Biochemist: The target is a CUB domain-containing protein from ticks (Ixodidae).

Target sequence: MEFITTPRFPDDYPPNTDCVWIIEPDVWGTQVKLNFSSFSLEDNCSVDWLDVKSGSNGLAPSVNHYCGQRNPSTLIGTAFMLIFHSDSVGSAKGFNISISAVGLGE

Starting nanobody sequence: QVQLQESGGGLVQPGGSLRLSCAASGSVSNINIMGWYRQAPGKQRELVAAITIKGSTYYADSVKGRFTISRDNAKNTVYLQMNSLKPEDTAVYYCTAQEKYHTGPYWGQGTQVTVSS

In silico complex, binder last:
Amino acid sequence: MEFITTPRFPDDYPPNTDCVWIIEPDVWGTQVKLNFSSFSLEDNCSVDWLDVKSGSNGLAPSVNHYCGQRNPSTLIGTAFMLIFHSDSVGSAKGFNISISAVGLGE
Amino acid sequence: QVQLQESGGGLVQPGGSLRLSCAASGSVSNINIMGWYRQAPGKQRELVAAITIKGSTYYADSVKGRFTISRDNAKNTVYLQMNSLKPEDTAVYYCTAQEKYHTGPYWGQGTQVTVSS
């Protein structure tokens, strides 16, 4: 099981931070599962946010824009791209996302 | 730690081309993603393109079809070929590198790209 977090997690994330992750399965033909075990960003969704795009390419991917204190539901897909941004003010605990593979027939 | 050295910026006319390079040195064995952000005056930094060690790529919608990112893993170097440049591409371009499970991204010093007639 692998994890990604905001910087300093579980301490509040730093200001003016940009991170990008691309999550792909190790085994061709499998999916990845993202489970948000913790999620807390500053409430202003225009300044602190996490975008989650389905797929590893830019062709019309699904986009979910997450912010605030609402814990996202578990996501399952063939690949994900995550983009985190924080501005100069406001902070929160950030997020911890567990990453696991979902095999064929699972 | 990782150091990023950028090159290739400059002044170019609309429709022209530039090729940016960024070489990583230092503790490079754990770098998973390399890429480019840009920041125009008065705007937030935006992700332009990214490439993983496996070769998967991402492009911002504003540059698709015009920009191509590539990577030489043996040299830990990322390239951004910028074609059909427009005035709105004018910005400081920053190389970035990120480790899997990293505690923070690494940034280059930035290179200016100016597109004007």

Structural biologist: Every structure and outcome here is a computed prediction, not a laboratory measurement.

Biochemist: Numbering each chain sequentially, what does S56->N + Q98->I + H102->L do to the binder?

Structural biologist: Predicted affinity decreases sharply. Originally, binder S56 hydrogen-bonds to target E24, Q98 touches target C19 and bonds to the backbone of V20, and H102 grazes target W21. The mutant cannot be placed reliably. Isoleucine's side chain cannot hydrogen-bond, which may matter, but no single mutation can be blamed.

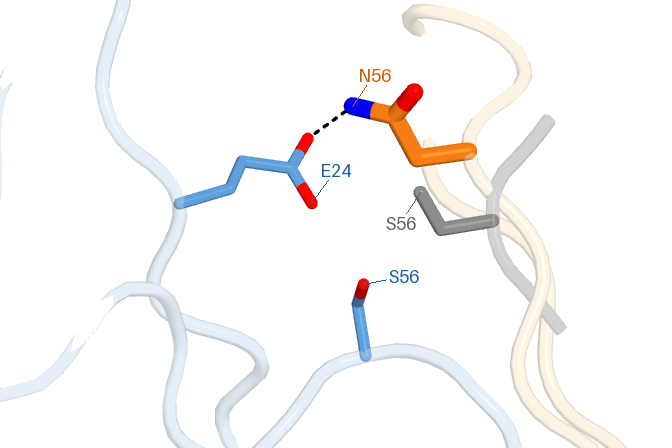
Binder S56->N beside target E24 and S56, with the old side chain gray, the new one orange and target residues blue. In every panel, a dashed line is a polar contact in that particular model; a bond that most other predictions lack is treated as absent in the text.

Biochemist: What about K100->F?

Structural biologist: It is predicted to be harmful. In CDR3, binder K100 forms a salt bridge with target E2. The new pose is uncertain, but phenylalanine has no charge to sustain that pairing.

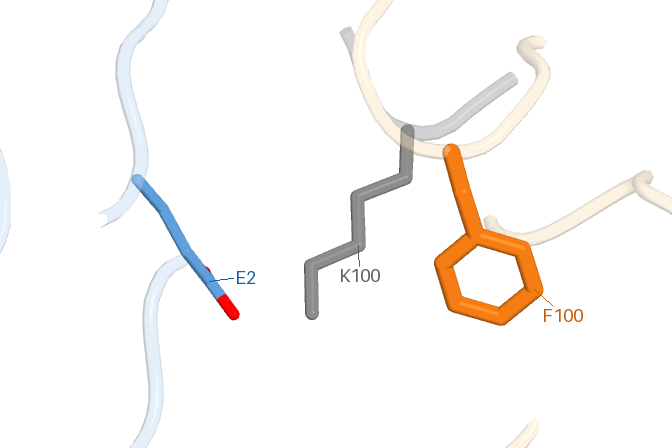
Binder K100->F overlaid on the earlier pose, near target E2.

Biochemist: And Q98->F?

Structural biologist: Predicted affinity decreases, with no dependable pose. A phenyl ring cannot replace this CDR3 glutamine's hydrogen bond to the target's V20 backbone, and it may crowd the strand around C19.

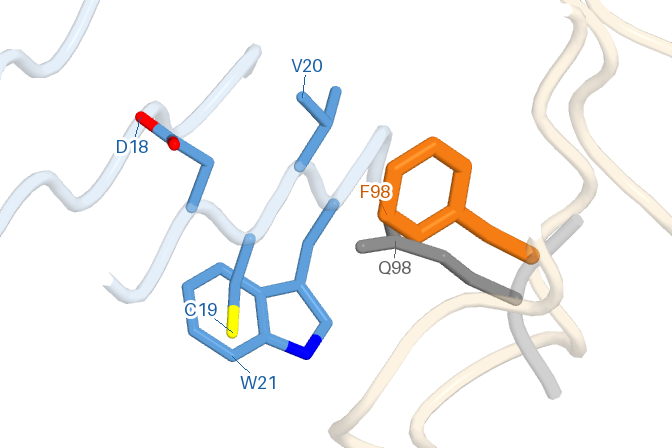
Binder Q98->F beside target D18, C19, V20 and W21.

Biochemist: How does T52->E fare?

Structural biologist: The mutation is predicted to be harmful. Binder T52, in CDR2, rests against target I22. Glutamate's placement is unresolved, but a negative charge probably suits neither greasy I22 nor the target's nearby E24.

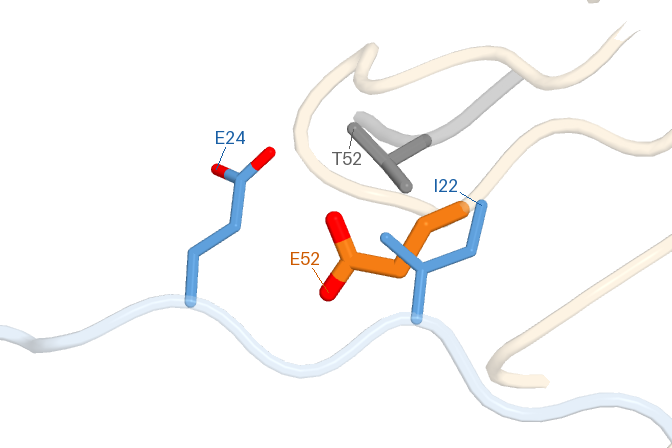
Binder T52->E beside target I22 and E24.

Biochemist: What happens with K54->F + T57->D + Y101->D?

Structural biologist: Predicted affinity decreases. In the baseline, binder K54 pairs with target D26, Y101 touches and hydrogen-bonds to target E2, and T57 has no steady partner. The mutant's contacts are uncertain, though removing a positive charge and adding two acids plausibly suits this acidic surface poorly.

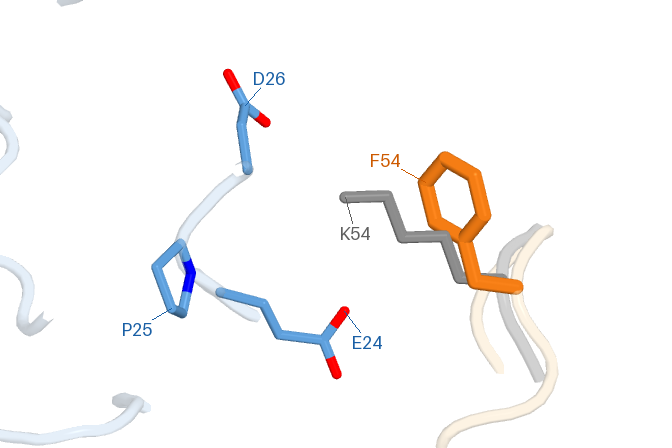
Binder K54->F overlaid on the earlier pose, near target E24, P25 and D26.

Biochemist: And T52->D?

Structural biologist: It is predicted to be harmful. Threonine's contact with target I22 gives way to an uncertain pose. Both acids fare poorly here, suggesting that the trouble goes beyond glutamate's length to its charge.

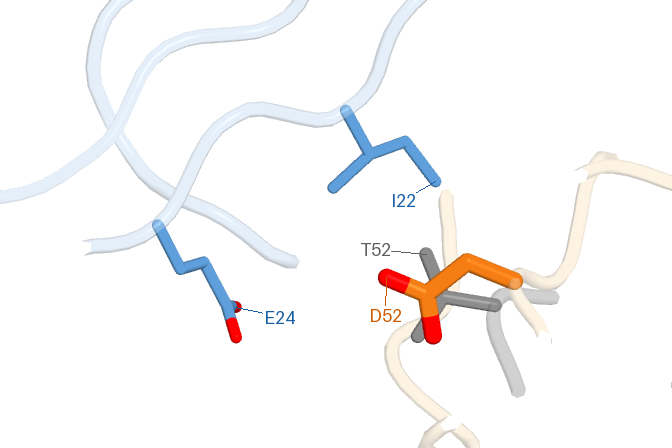
Binder T52->D beside target I22 and E24.

Biochemist: What does T57->D do alone?

Structural biologist: It is predicted to be harmless, with no real gain, so the baseline stays. Previously without a steady partner, this CDR2 position now skims target S56 and N57. Binder Q44 and T103 also settle against target H85 and P7, respectively. The earlier triple's loss therefore probably involves its other mutations.

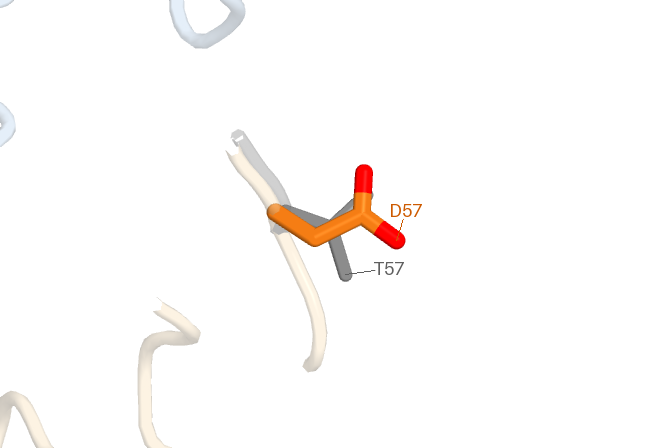
Binder T57->D, with no target residue near enough to be drawn.

Biochemist: How about T103->I?

Structural biologist: Predicted affinity increases, and this design becomes the baseline. Binder T103, in CDR3, only brushes target P7, and isoleucine has no consistent target partner, so the contacts do not explain the gain.

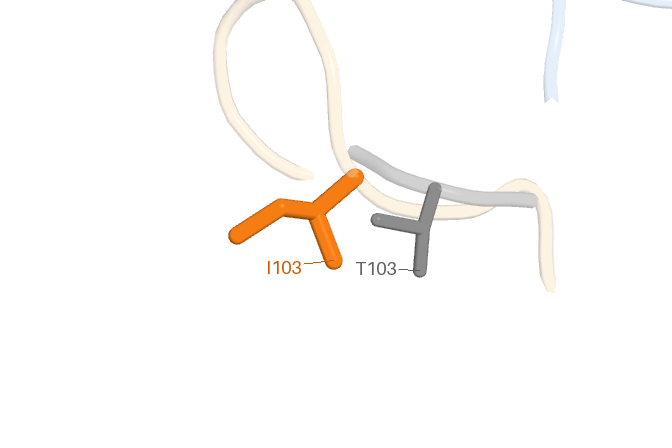
Binder T103->I, with no target residue near enough to be drawn.

Biochemist: What follows from N32->Y + I33->V + T52->R?

Structural biologist: The combination is predicted to be very harmful. In CDR1, binder N32 grazes target I22 while I33 lies across target V20, W21 and I22; binder T52 also meets I22. No reliable pose emerges. Trimming one side chain and enlarging two may spoil the fit against this hydrophobic strand.

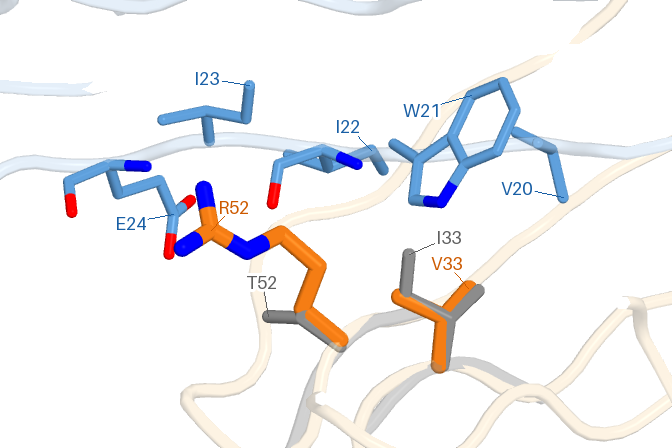
Binder I33->V + T52->R overlaid on the earlier pose, along target V20 through E24.

Biochemist: And G104->W?

Structural biologist: Predicted affinity decreases greatly. This CDR3 glycine lightly contacts target P7, and the mutant's position is unresolved. Tryptophan may be too bulky, or the loop may need glycine's backbone freedom.

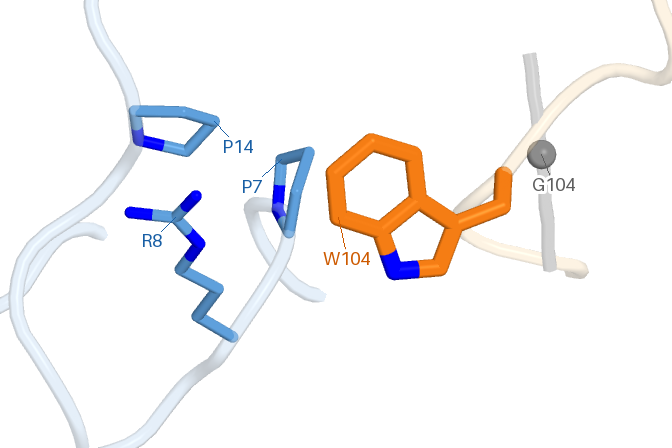
Binder G104->W near target P7, R8 and P14.

Biochemist: What about K54->R?

Structural biologist: It is predicted to be strongly harmful. The CDR2 lysine forms a salt bridge with target D26, whereas the arginine design has no trustworthy pose. Positive charge alone seems insufficient; arginine's broader tip may fit poorly, though the contacts cannot establish that.

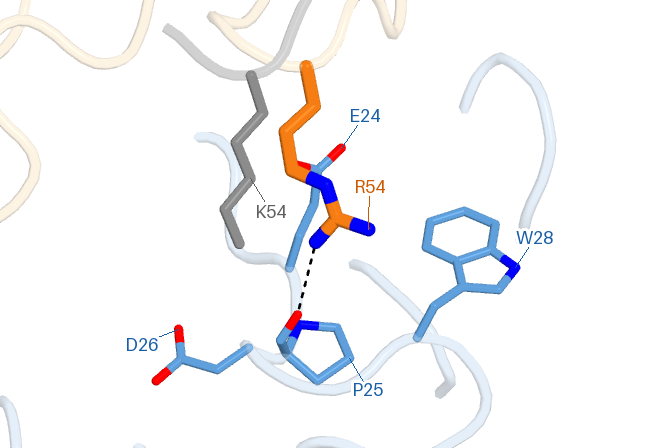
Binder K54->R near target E24, P25, D26 and W28.

Biochemist: How does H102->S turn out?

Structural biologist: Predicted affinity decreases. In this baseline, binder H102 leans on target F3. The mutant's contacts are unclear, but serine is probably too small to replace that contact between rings.

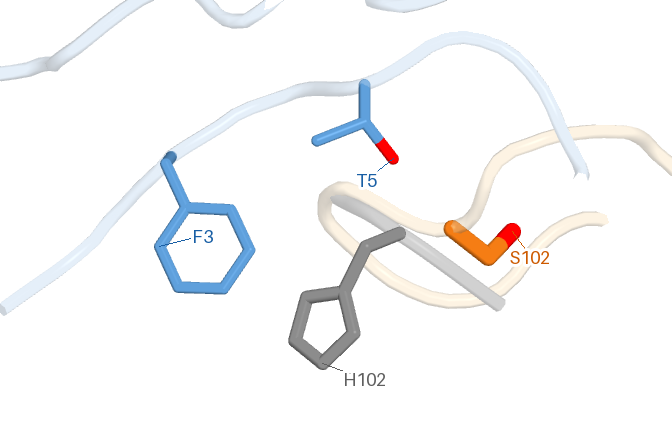
Binder H102->S overlaid on the earlier pose, near target F3 and T5.

Biochemist: And Y101->F?

Structural biologist: That is predicted to be harmful. Binder Y101 sits against target E2, and removing its hydroxyl leaves the pose uncertain. A polar role is possible, but the starting design's hydrogen bond to E2 is already absent from this baseline, so the cause is unclear.

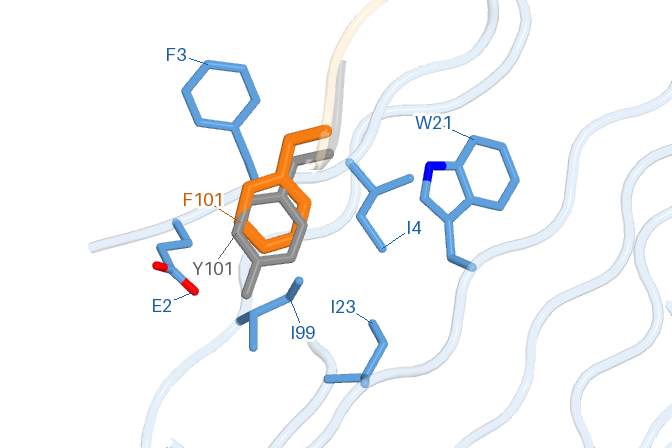
Binder Y101->F among target E2, F3, I4, W21, I23 and I99.

Biochemist: What does K54->S + Y58->Q + Y101->A do?

Structural biologist: Predicted affinity decreases steeply. Beforehand, binder K54 pairs with target D26, Y58 hydrogen-bonds to target K53 and touches M81, and Y101 meets target E2. The mutant has no settled placement. Losing a charge and two rings probably weakens several contacts, in unknown shares.

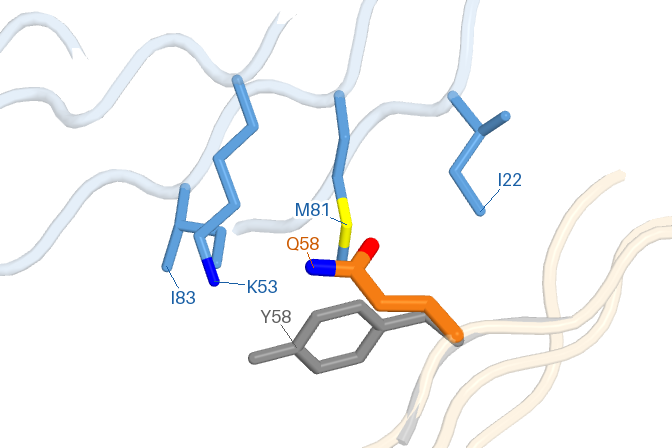
Binder Y58->Q overlaid on the earlier pose, near target I22, K53, M81 and I83.

Biochemist: What about N32->Y alone?

Structural biologist: On this baseline it is predicted to be very harmful. Asparagine makes only glancing contact with target I22, and the tyrosine design cannot be positioned reliably. The ring may lack room in this arrangement.

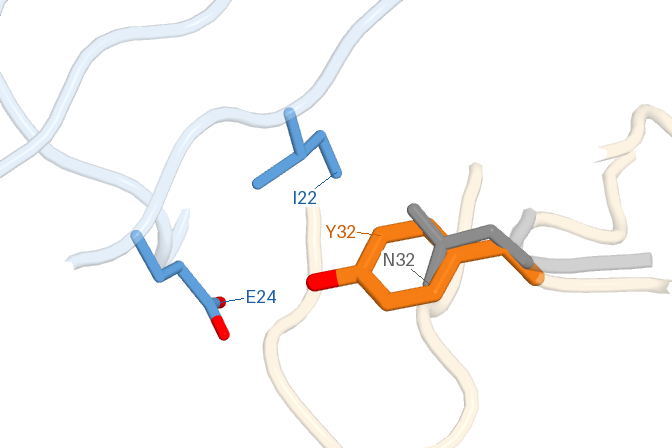
Binder N32->Y beside target I22 and E24.

Biochemist: And T52->S?

Structural biologist: It is predicted to be helpful and joins T103->I in the baseline. Serine keeps the contact with target I22 and adds a hydrogen bond to E24, perhaps because losing the methyl lets its hydroxyl approach.

The pose also shifts. In the binder's framework, Y37 bonds to target D18's backbone, L47 bonds through its own backbone to D18, and Q44 meets target N16. Binder R45 loses its bond to N16 and salt bridge with D18, and binder K54 loses its bridge with target D26. The gain may reflect this whole rearrangement.

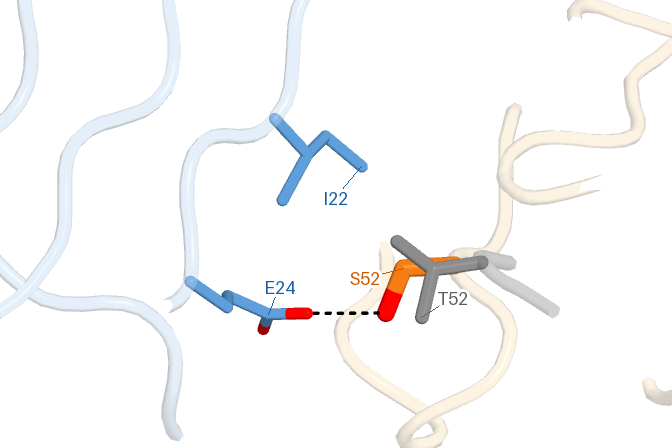
Binder T52->S beside target I22 and E24.

Biochemist: How does I103->S fare?

Structural biologist: Predicted affinity decreases. Serine rests against target P7, where isoleucine has no steady contact, and binder Y101 reaches target I4. However, binder L47 loses both its packing and its backbone hydrogen bond with target D18, which may outweigh those additions.

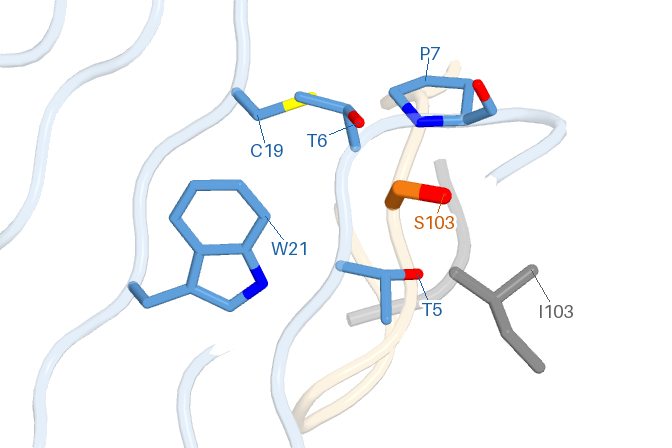
Binder I103->S near target T5, T6, P7, C19 and W21, with the old binder overlaid on the new pose.

Biochemist: What happens with N32->Y + T57->S + I103->S?

Structural biologist: Predicted affinity increases greatly, making this the baseline. Binder Y32 hydrogen-bonds to target E24, where asparagine only grazed I22. Binder S57 skims target M81, as threonine did, and S103 meets target P7. Binder Q44 and K100 gain bonds to the backbones of target S86 and E24, respectively, and Y101 reaches target I4.

The shift accompanying T52->S may make room for tyrosine. Yet I103->S alone is predicted to be harmful and T57->S never appears alone, so the credit belongs to the combination.

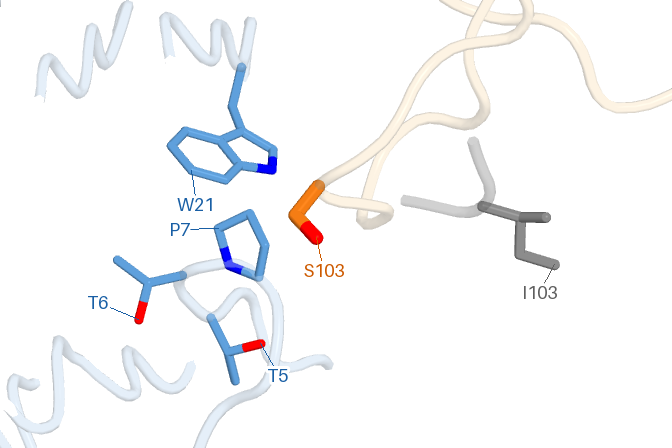
Binder I103->S near target T5, T6, P7 and W21, with the old binder overlaid on the new pose.

Biochemist: Which design is best overall?

Structural biologist: That one, carrying N32->Y + T52->S + T57->S + T103->S relative to the start. Its predicted affinity is far higher, and its interface is modelled with confidence.

Final sequence: QVQLQESGGGLVQPGGSLRLSCAASGSVSNIYIMGWYRQAPGKQRELVAAISIKGSSYYADSVKGRFTISRDNAKNTVYLQMNSLKPEDTAVYYCTAQEKYHSGPYWGQGTQVTVSS

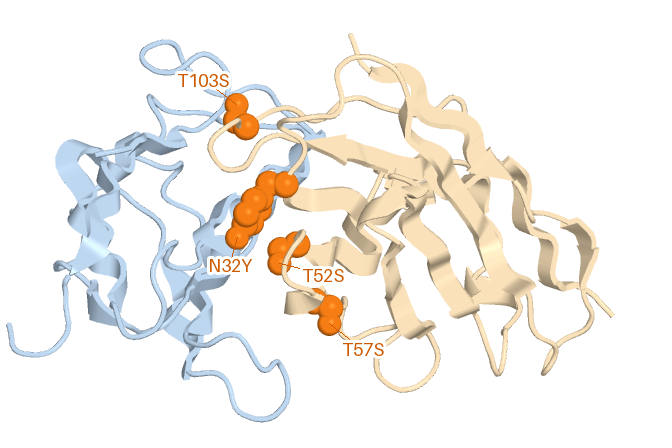
The final complex, with the target pale blue, the binder pale orange and side chains differing from the start as orange spheres.

Biochemist: What does this target want from a binder?

Structural biologist: The predictions favor hydrophobic cover over target V20, W21 and I22, supplied by binder I33, L47 and A50. Binder Q98 hydrogen-bonds to that strand's backbone, and H102 bonds through its own backbone to target W21. Tyrosines extend the interface: binder Y101 against target E2, I4, I23 and I99, Y58 against target I83, and Y37 against target D18. Framework Q44 adds contacts with target N16 and S86.

Around target E24, they favor neutral hydroxyls from binder Y32, S52 and S56, with Y32 favored only alongside the other final mutations. Lysines serve the adjoining acidic loop, where binder K54 bonds to target P25's backbone and K100 now pairs with target D26.

They disfavor acids at binder position 52, phenylalanine at 98, 100 or 101, arginine at 54, serine at 102 and tryptophan at 104. Position 57 appears tolerant, while the preferred side chains at 32 and 103 depend on the rest of the design.